The target is a GP-PDE domain-containing protein from Helicobacter.

Target sequence: MIIIGYYPIVSESFSKISDIEGIDNTQGLVWFDSSDDKMFFLSRFCLQNNVPYAVKIENIKDLLIYANLKAKYVLLQKSPEKYQKIAETYLLDTKILYIIEEIEEIEEIAKMGIDGVIFEQVLC

Starting nanobody, numbered sequentially along the chain: EVQLVESGGGLVQPGGSLRLSCAASGFTFSENWMYWVRQAPGKGLEWVATIEPDGSEKYYVDSVKGRFTISRDNAKKSLYLQMNSLRAEDTAVYYCARYFLERDPETAFNVIKEYRGQGTLVTVSS

Backbone model:
């Protein structure tokens, strides 16, 4: 299970962007809301320029699209088990991160077989 | 040295058409995403349209969809914007732009450079 943002575990930094200029002076992985990716412009720009990225999504259609656009992660707030089933069915390389606030949530999410978790504070 | 020179702006009536051109030099034009951006009087820059290096995919801001067409000629190193059904809200200085991303392989630090020309004025007025 991937765990992002919990002290004893070294994990990637995430930098929030809403446009391509926001990539300037960032380090590591960028992330954005799918609503800020008008016409998949941000995702396609990141793909062409080899910038690893994550996308916060709200539907299964976007999971499939962003997986084809080589997103490293998708970020979810609800129903991670439904998305994980789809990702496993199609053997997607894109990993699912469920957004959590407390370490105690990990056991329940792990029982669902979710790829990983990310602490909400990492996304600030 | 990167140079971008816009032309084709002017005064046009509402409902009219204009074709903007951008001449590019100093970089491999056929390998670069190209952009049209505009600045209305007293406002910030607004993204208008984008075209992939081979011209296969084109992207537009919602306010111009169905009215504007971006195109490119890689042999002539030229970018175009066909503007139809022009409205007063389209009045702006239009810029041809290129963005170049540099990524430090050791630190993974990202730097974006913006290159744009001097612009060409489009005025839509009766």
């Amino acid at each position: 299970m991937i765990i992002i943002g919990y002290y004893p575990i070294v994990s990637e930094s995430f930098s929030k962007i809403s446009d391509i200029e926001g990539i300037d002076n960032t380090q590591g992985l960028v992330w954005f809301d799918s609503s800020d990716d008008k016409m998949f412009f941000l995702s396609r720009f990141c793909l062409q320029n080899n910038v690893p990225y994550a996308v916060k999504i709200e539907n299964i259609k976007d999971l499939l699209i962003y997986a084809n656009l080589k997103a490293k992660y998708v970020l979810l707030q609800k129903s991670p088990e439904k998305y994980q089933k789809i990702a496993e069915t199609y053997l997607l390389d894109t990993k699912i991160l469920y957004i959590i606030e407390e370490i105690e949530e990990i056991e329940e999410i792990a029982k669902m077989g979710i790829d990983g978790v990310i602490f909400e504070q990492v996304l600030c | 040295e990167v140079q971008l020179v816009e032309s084709g702006g002017g005064l046009v009536q509402p409902g009219g058409s204009l074709r903007l051109s951008c001449a590019a030099s100093g970089f491999t034009f056929s390998e670069n995403w190209m952009y049209w951006v505009r600045q209305a009087p007293g406002k910030g820059l607004e993204w208008v349209a984008t075209i992939e290096p081979d011209g296969s995919e084109k992207y537009y801001v919602d306010s111009v969809k169905g009215r504007f067409t971006i195109s490119r000629d890689n042999a002539k190193k030229s970018l175009y914007l066909q503007m139809n059904s022009l409205r007063a809200e389209d009045t702006a200085v239009y810029y041809c732009a290129r963005y170049f991303l540099e990524r430090d392989p050791e630190t993974a630090f990202n730097v974006i450079k913006e290159y744009r020309g001097q612009g060409t004025l489009v005025t839509v007025s009766s």

Every structure and every effect on binding described here is a computational prediction, and none is a measurement.

Is the binder's I112N mutant predicted to strengthen or weaken binding? To weaken it. In the starting design, our first incumbent, I112 in CDR3 rests against the target's I20 and D24, and its backbone hydrogen-bonds to D24. Asparagine is similar in size but polar, so it may be a poorer partner for the greasy I20. That is only an inference, because the mutant cannot be placed reliably on the target.

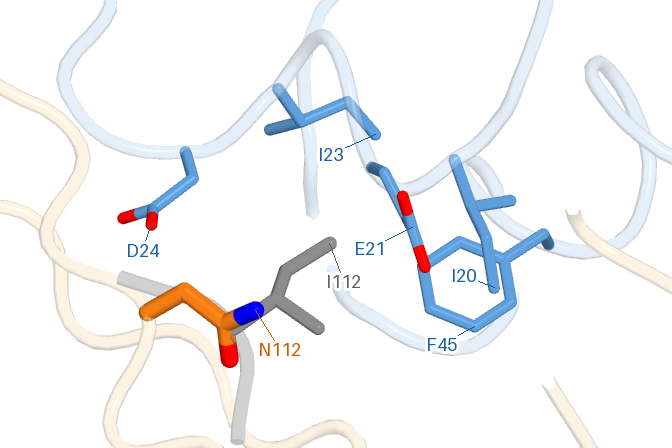
The binder's I112N near target I20, I23 and D24, with the old side chain in gray, the new one in orange and target residues in blue. Here and below, any dashes link polar atoms that lie close in one sampled model; the text follows the consensus of the predictions, so the two can differ.

What verdict describes the predicted effect of I112R on binding? Decline. Arginine might seem a natural partner for the target's acidic E21 and D24, but no dependable binding pose emerges. A long, charged side chain may fit badly where isoleucine meets target I20.

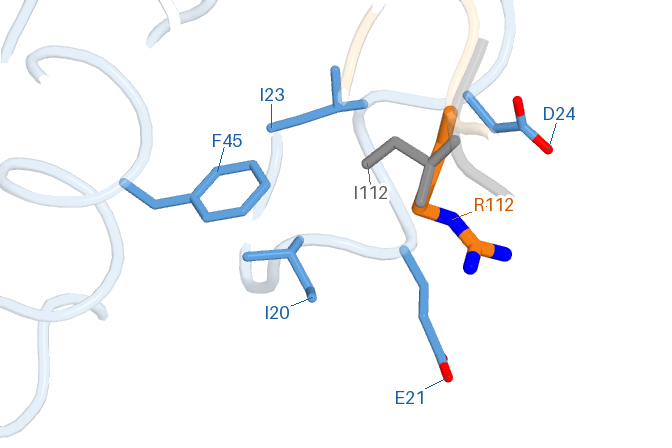
The binder's I112R with target I20, E21 and D24.

Does the E52Q and P53A double mutant enhance binding? No, it is predicted to reduce it. In CDR2, E52 forms a salt bridge with the target's R44, while P53 only grazes target Q48. Glutamine removes the charge and alanine relaxes the backbone, so either could explain why the mutant's placement becomes uncertain.

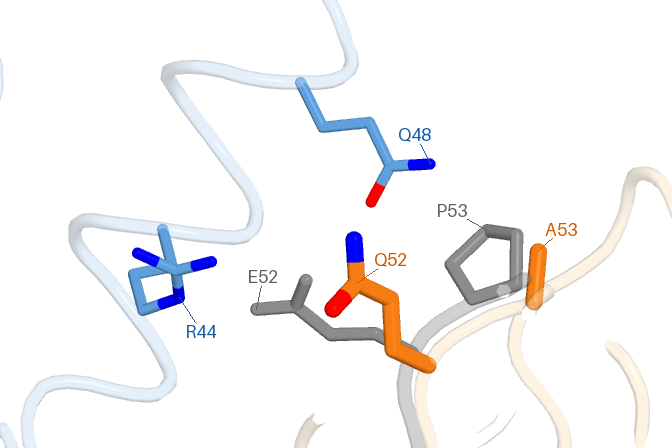
The binder's E52Q and P53A beside target R44 and Q48.

Is binding preserved in the L101P mutant? No, predicted binding falls. L101 in CDR3 nestles among the target's I23, F45, N49 and V51, a mostly hydrophobic patch. Proline has less reach and constrains the backbone, which may be why the modelled complex loses its definition.

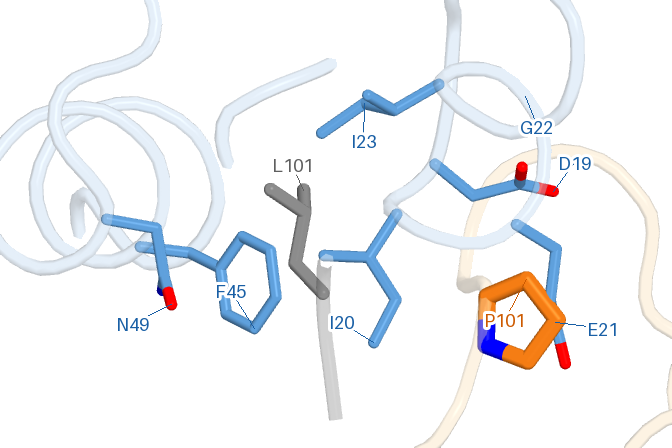
The binder's L101P, laid onto the incumbent's pose, near target I23, F45 and N49.

Should Y99T, N110T and I112V together strengthen or weaken binding? They are predicted to weaken it. In the incumbent's CDR3, Y99 and I112 both touch target I20, while N110 lies against target I23 and hydrogen-bonds with the target loop at N25 and T26. The replacements are all short and branched near the backbone, which could cost reach or distort CDR3. The mutant has no trustworthy pose, and the blame cannot be divided.

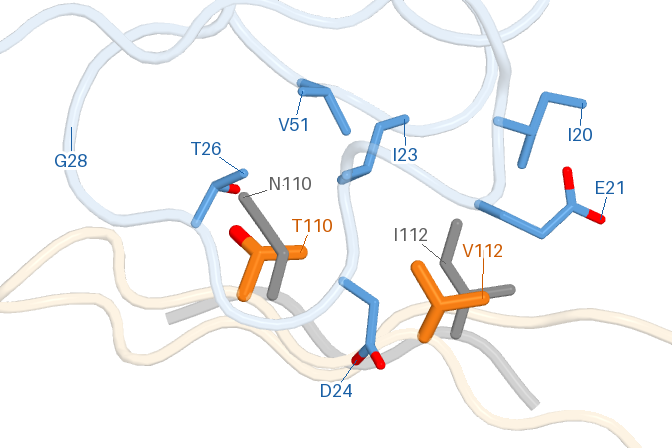
The binder's N110T and I112V with target I20, I23, D24 and T26.

What effect are E52D and Y59A expected to have on binding? None. In CDR2, E52 bridges to target R44, and Y59 contacts target M39 and hydrogen-bonds to R44. The shorter D52 finds no steady partner, and A59 merely brushes target F41. Meanwhile, the binder's framework residue W47 takes over from its Y35 against F41, which may offset the losses. The incumbent stays.

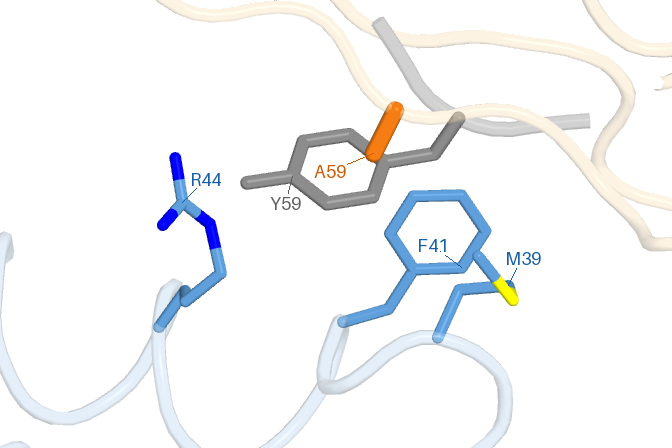
The binder's Y59A with target M39, F41 and R44.

Does Y99N enhance binding? No, computed binding drops, and the nanobody no longer has a clear position on the target. Y99 in CDR3 lays its ring against target I20, a hydrophobic contact that a small, polar asparagine probably cannot reproduce.

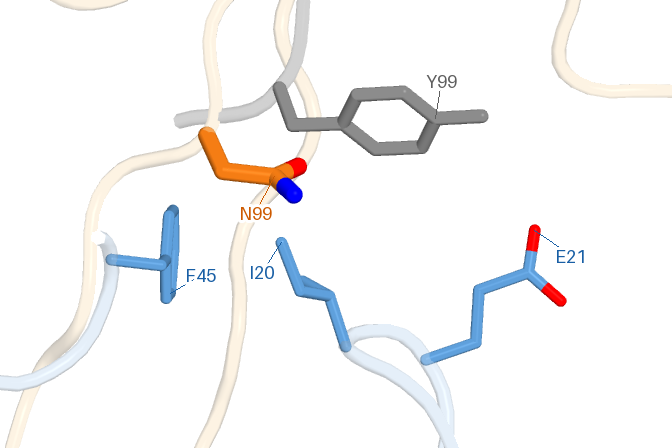
The binder's Y99N near target I20, E21 and F45.

Does binding survive W33N? Yes, it is predicted to be essentially preserved. W33 in CDR1 spreads across the target's F41, R44 and Q48 and hydrogen-bonds to Q48. Asparagine keeps only the hydrogen bond. Elsewhere in the binder, T50 leaves target F41, but W47 reaches it and Y35 picks up target F45, so neighboring aromatics may compensate. The substitution is not carried forward.

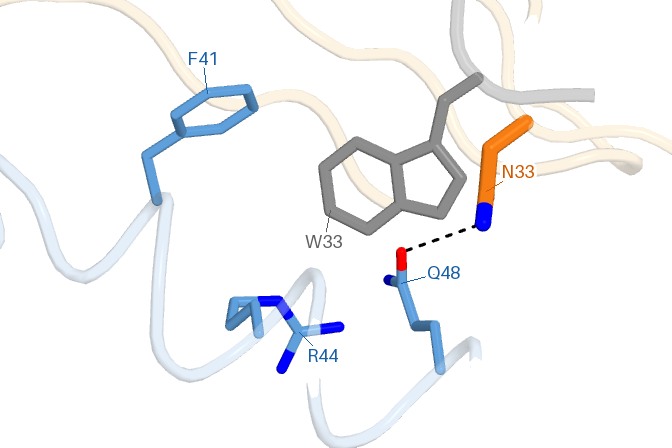
The binder's W33N against target F41, R44 and Q48.

Is V111N predicted to strengthen or weaken binding? To weaken it. V111 in CDR3 makes only glancing contact with target D24, yet the mutant has no convincing pose. The contacts do not explain this, though valine may help shape the loop.

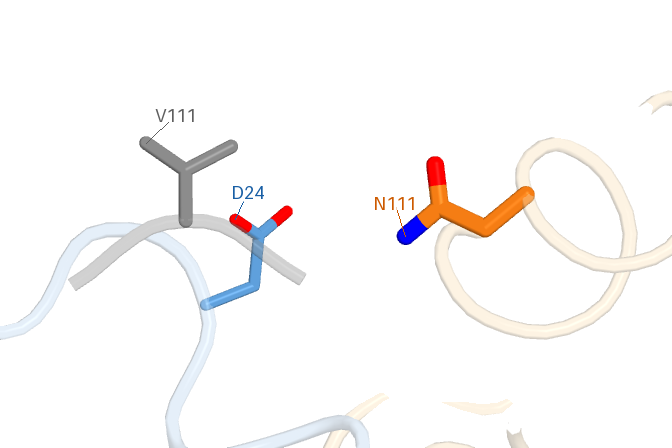
The binder's V111N, laid onto the incumbent's pose, beside target D24.

Which word sums up the predicted effect of E57N with I112N? Improvement. N112 in CDR3 gives up target I20 but keeps its contact and backbone hydrogen bond with target D24. Position 57 in CDR2 only skims target R44, before and after. Around target F41, the binder's W47 and Y59 move in as Y35 moves off, and Y59 loses its hydrogen bond to R44. An unfavorable pairing of binder E114 with target E21, both negative, also disappears.

Since I112N alone fares worse, E57N makes the difference in this pairing, although its own contacts do not show why. The double mutant becomes the incumbent.

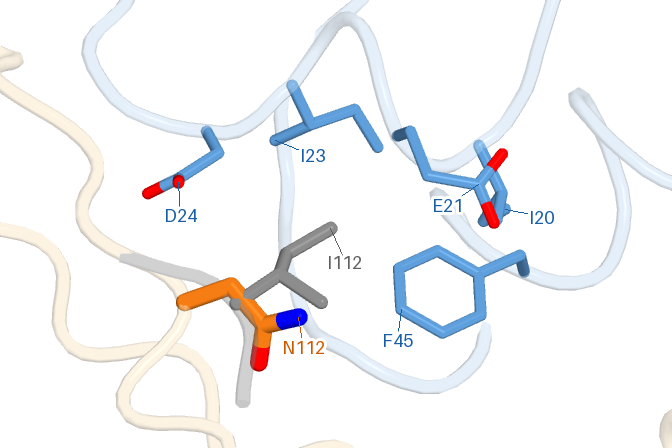
The binder's I112N, from the double mutant, with target I20, I23 and D24.

Does F109L enhance binding over this new incumbent? No, it is expected to reduce it. F109 in CDR3 lies along the target loop at N25, T26 and Q27. Leucine offers less surface than the flat ring and may hold that stretch less well in this background, but the mutant's pose is too uncertain to tell.

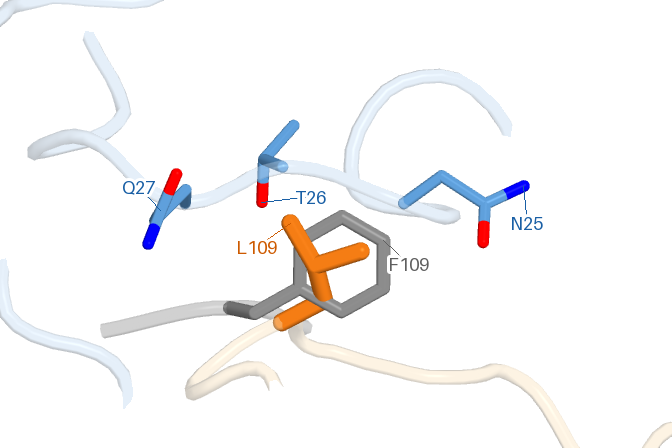
The binder's F109L alongside target N25, T26 and Q27.

Is binding preserved with W33L, L101Y and R103K? No, predicted binding falls sharply. In the incumbent, W33 covers target F41, R44, F45 and Q48, while in CDR3, L101 touches target I23 and R103 leans on target P52. Leucine cannot make the hydrogen bond to Q48, tyrosine may crowd its site, and lysine lacks arginine's flat tip. Any of these could contribute, and no reliable complex is available to inspect.

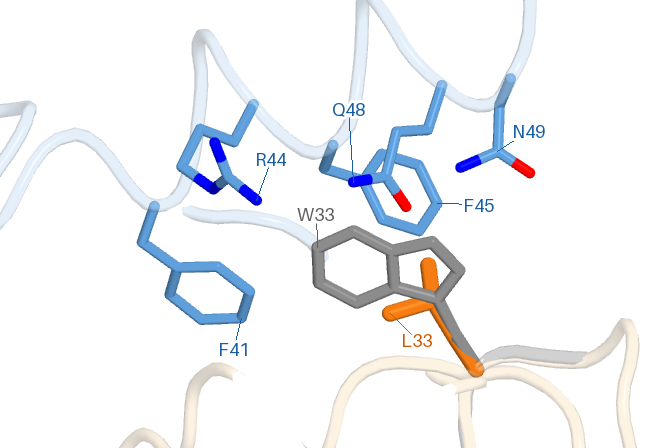
The binder's W33L, laid onto the incumbent's pose, with target F41, R44, F45 and Q48.

Do Y59F and T107V strengthen or weaken binding? They are predicted to weaken it greatly. Y59 in CDR2 sits against target F41, and T107 in CDR3 hydrogen-bonds through its backbone to target Q27. Each substitution removes a hydroxyl that neither contact obviously needs, so the contacts leave both the large drop and the ill-defined pose unexplained.

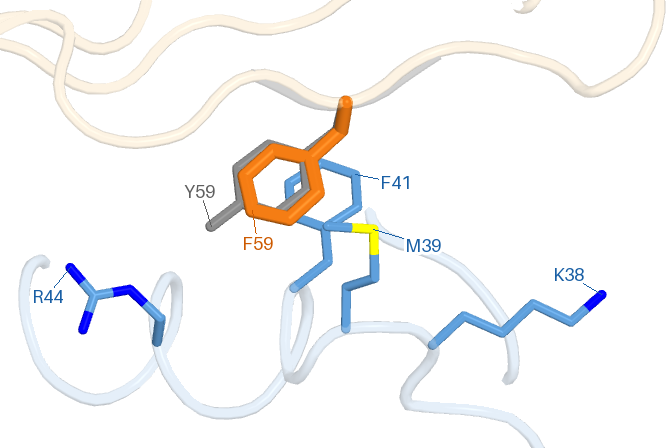
The binder's Y59F, laid onto the incumbent's pose, near target M39, F41 and R44.

What, is the computed consequence of Y59R? Decline. The aromatic ring against target F41 becomes a positive side chain near target K38 and R44, and the binder's placement turns doubtful. Charge repulsion is a plausible cause, since losing the ring is tolerated in the earlier mutant combining E52D and Y59A.

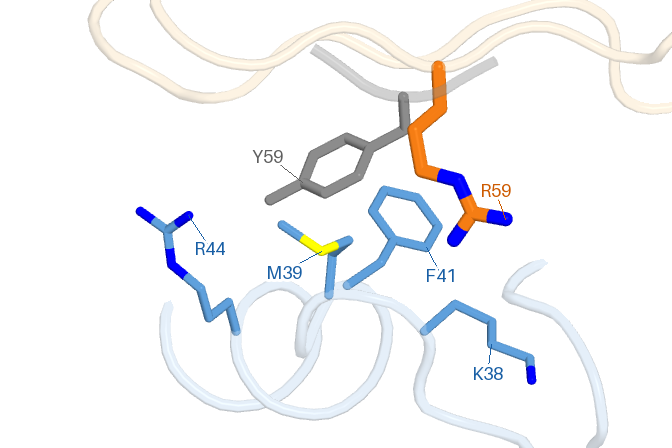
The binder's Y59R among target K38, M39, F41 and R44.

Does R103I enhance binding? No, it greatly reduces predicted binding. R103 in CDR3 rests on target P52, and with isoleucine there is no credible docked arrangement. That contact hardly explains so large a loss, though a branched, greasy residue might alter the loop's shape.

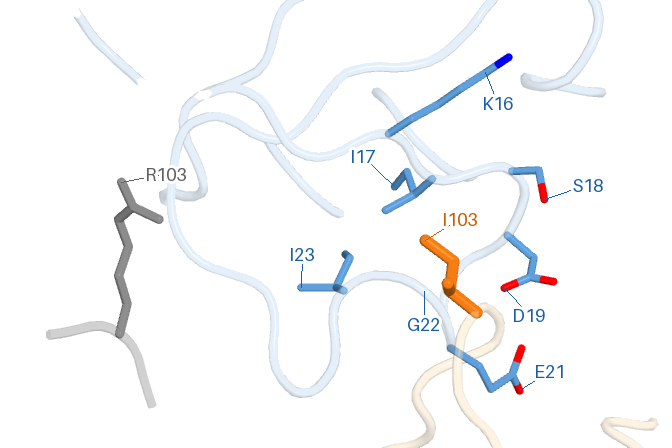
The binder's R103I, laid onto the incumbent's pose, with target K16, D19, E21 and I23.

Is binding preserved with L101V, A108G and F109L, all in CDR3? Preserved and, by prediction, greatly improved. Where the incumbent's L101 touches only target I23, V101 meets I23, F45 and V51, and its backbone hydrogen-bonds to target N49. G108 loses alanine's backbone hydrogen bond with target G28, and L109 retains target Q27 but lets go of N25 and T26. Elsewhere, binder N112 gains hydrogen bonds to the target backbone at I20 and D24, binder Y35 reaches I20, and binder W47 leaves target F41.

A compact valine and a flexible glycine may let CDR3 settle more snugly into the hydrophobic patch. No single substitution can take the credit, and F109L on its own is a setback. All three pass into the new incumbent.

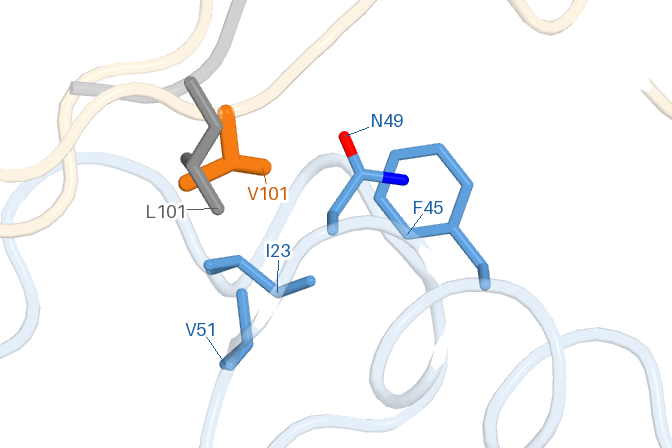
The binder's L101V with target I23, F45, N49 and V51.

Is Y35R predicted to strengthen or weaken binding? To strengthen it. Y35 in CDR1 touches target I20, whereas R35 forms a salt bridge with the neighboring E21. Binder W47 also returns to target F41, and binder N112 gains contact with target I23. Giving the acidic E21 a positive partner probably drives the gain, and the substitution is kept.

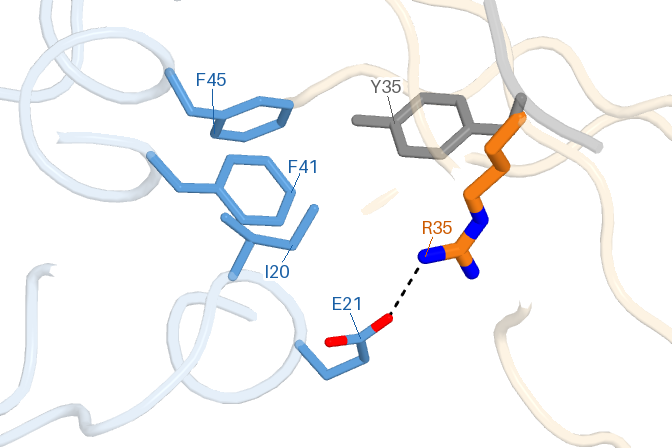
The binder's Y35R with target I20, E21, F41 and F45.

The best design overall carries Y35R, E57N, L101V, A108G, F109L and I112N. It is predicted to bind far better than the starting nanobody, and its interface is modelled with confidence.

Final sequence: EVQLVESGGGLVQPGGSLRLSCAASGFTFSENWMRWVRQAPGKGLEWVATIEPDGSNKYYVDSVKGRFTISRDNAKKSLYLQMNSLRAEDTAVYYCARYFVERDPETGLNVNKEYRGQGTLVTVSS

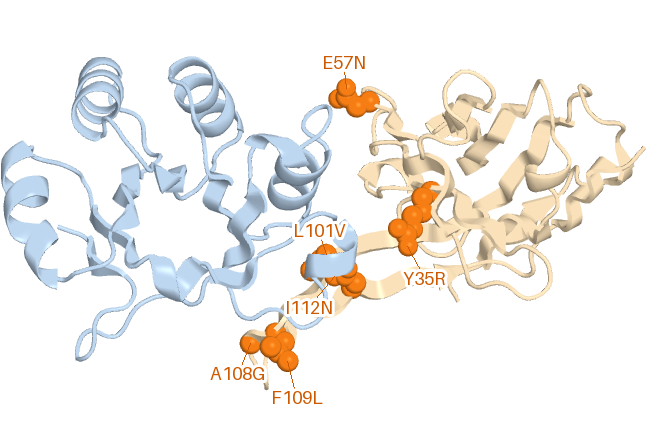
The whole final complex, with the target in pale blue, the binder in pale orange and side chains that differ from the start as orange spheres.

So what does this target want from a binder? The predictions favor aromatic cover around the target's F41, supplied by binder W33, W47 and Y59 with help from T50. For the patch formed by target I20, I23, F45 and V51, they favor an aromatic ring at binder position 99 and a compact hydrophobic residue at 101. Opposite charges complete the fit, with binder R35 facing target E21 and binder E52 facing target R44. There is some slack, as W33N and the E52D and Y59A pair are both about neutral in the starting design.

Along the target loop from D24 to G28, the predictions favor hydrogen bonds, many involving backbone, from binder T107, N110 and N112. They disfavor proline at binder position 101, arginine at 59 or 112, asparagine at 99 or 111, isoleucine at 103, and Y59F combined with T107V. They also favor judging substitutions in context: I112N and F109L each weaken predicted binding alone, yet both belong to the best design.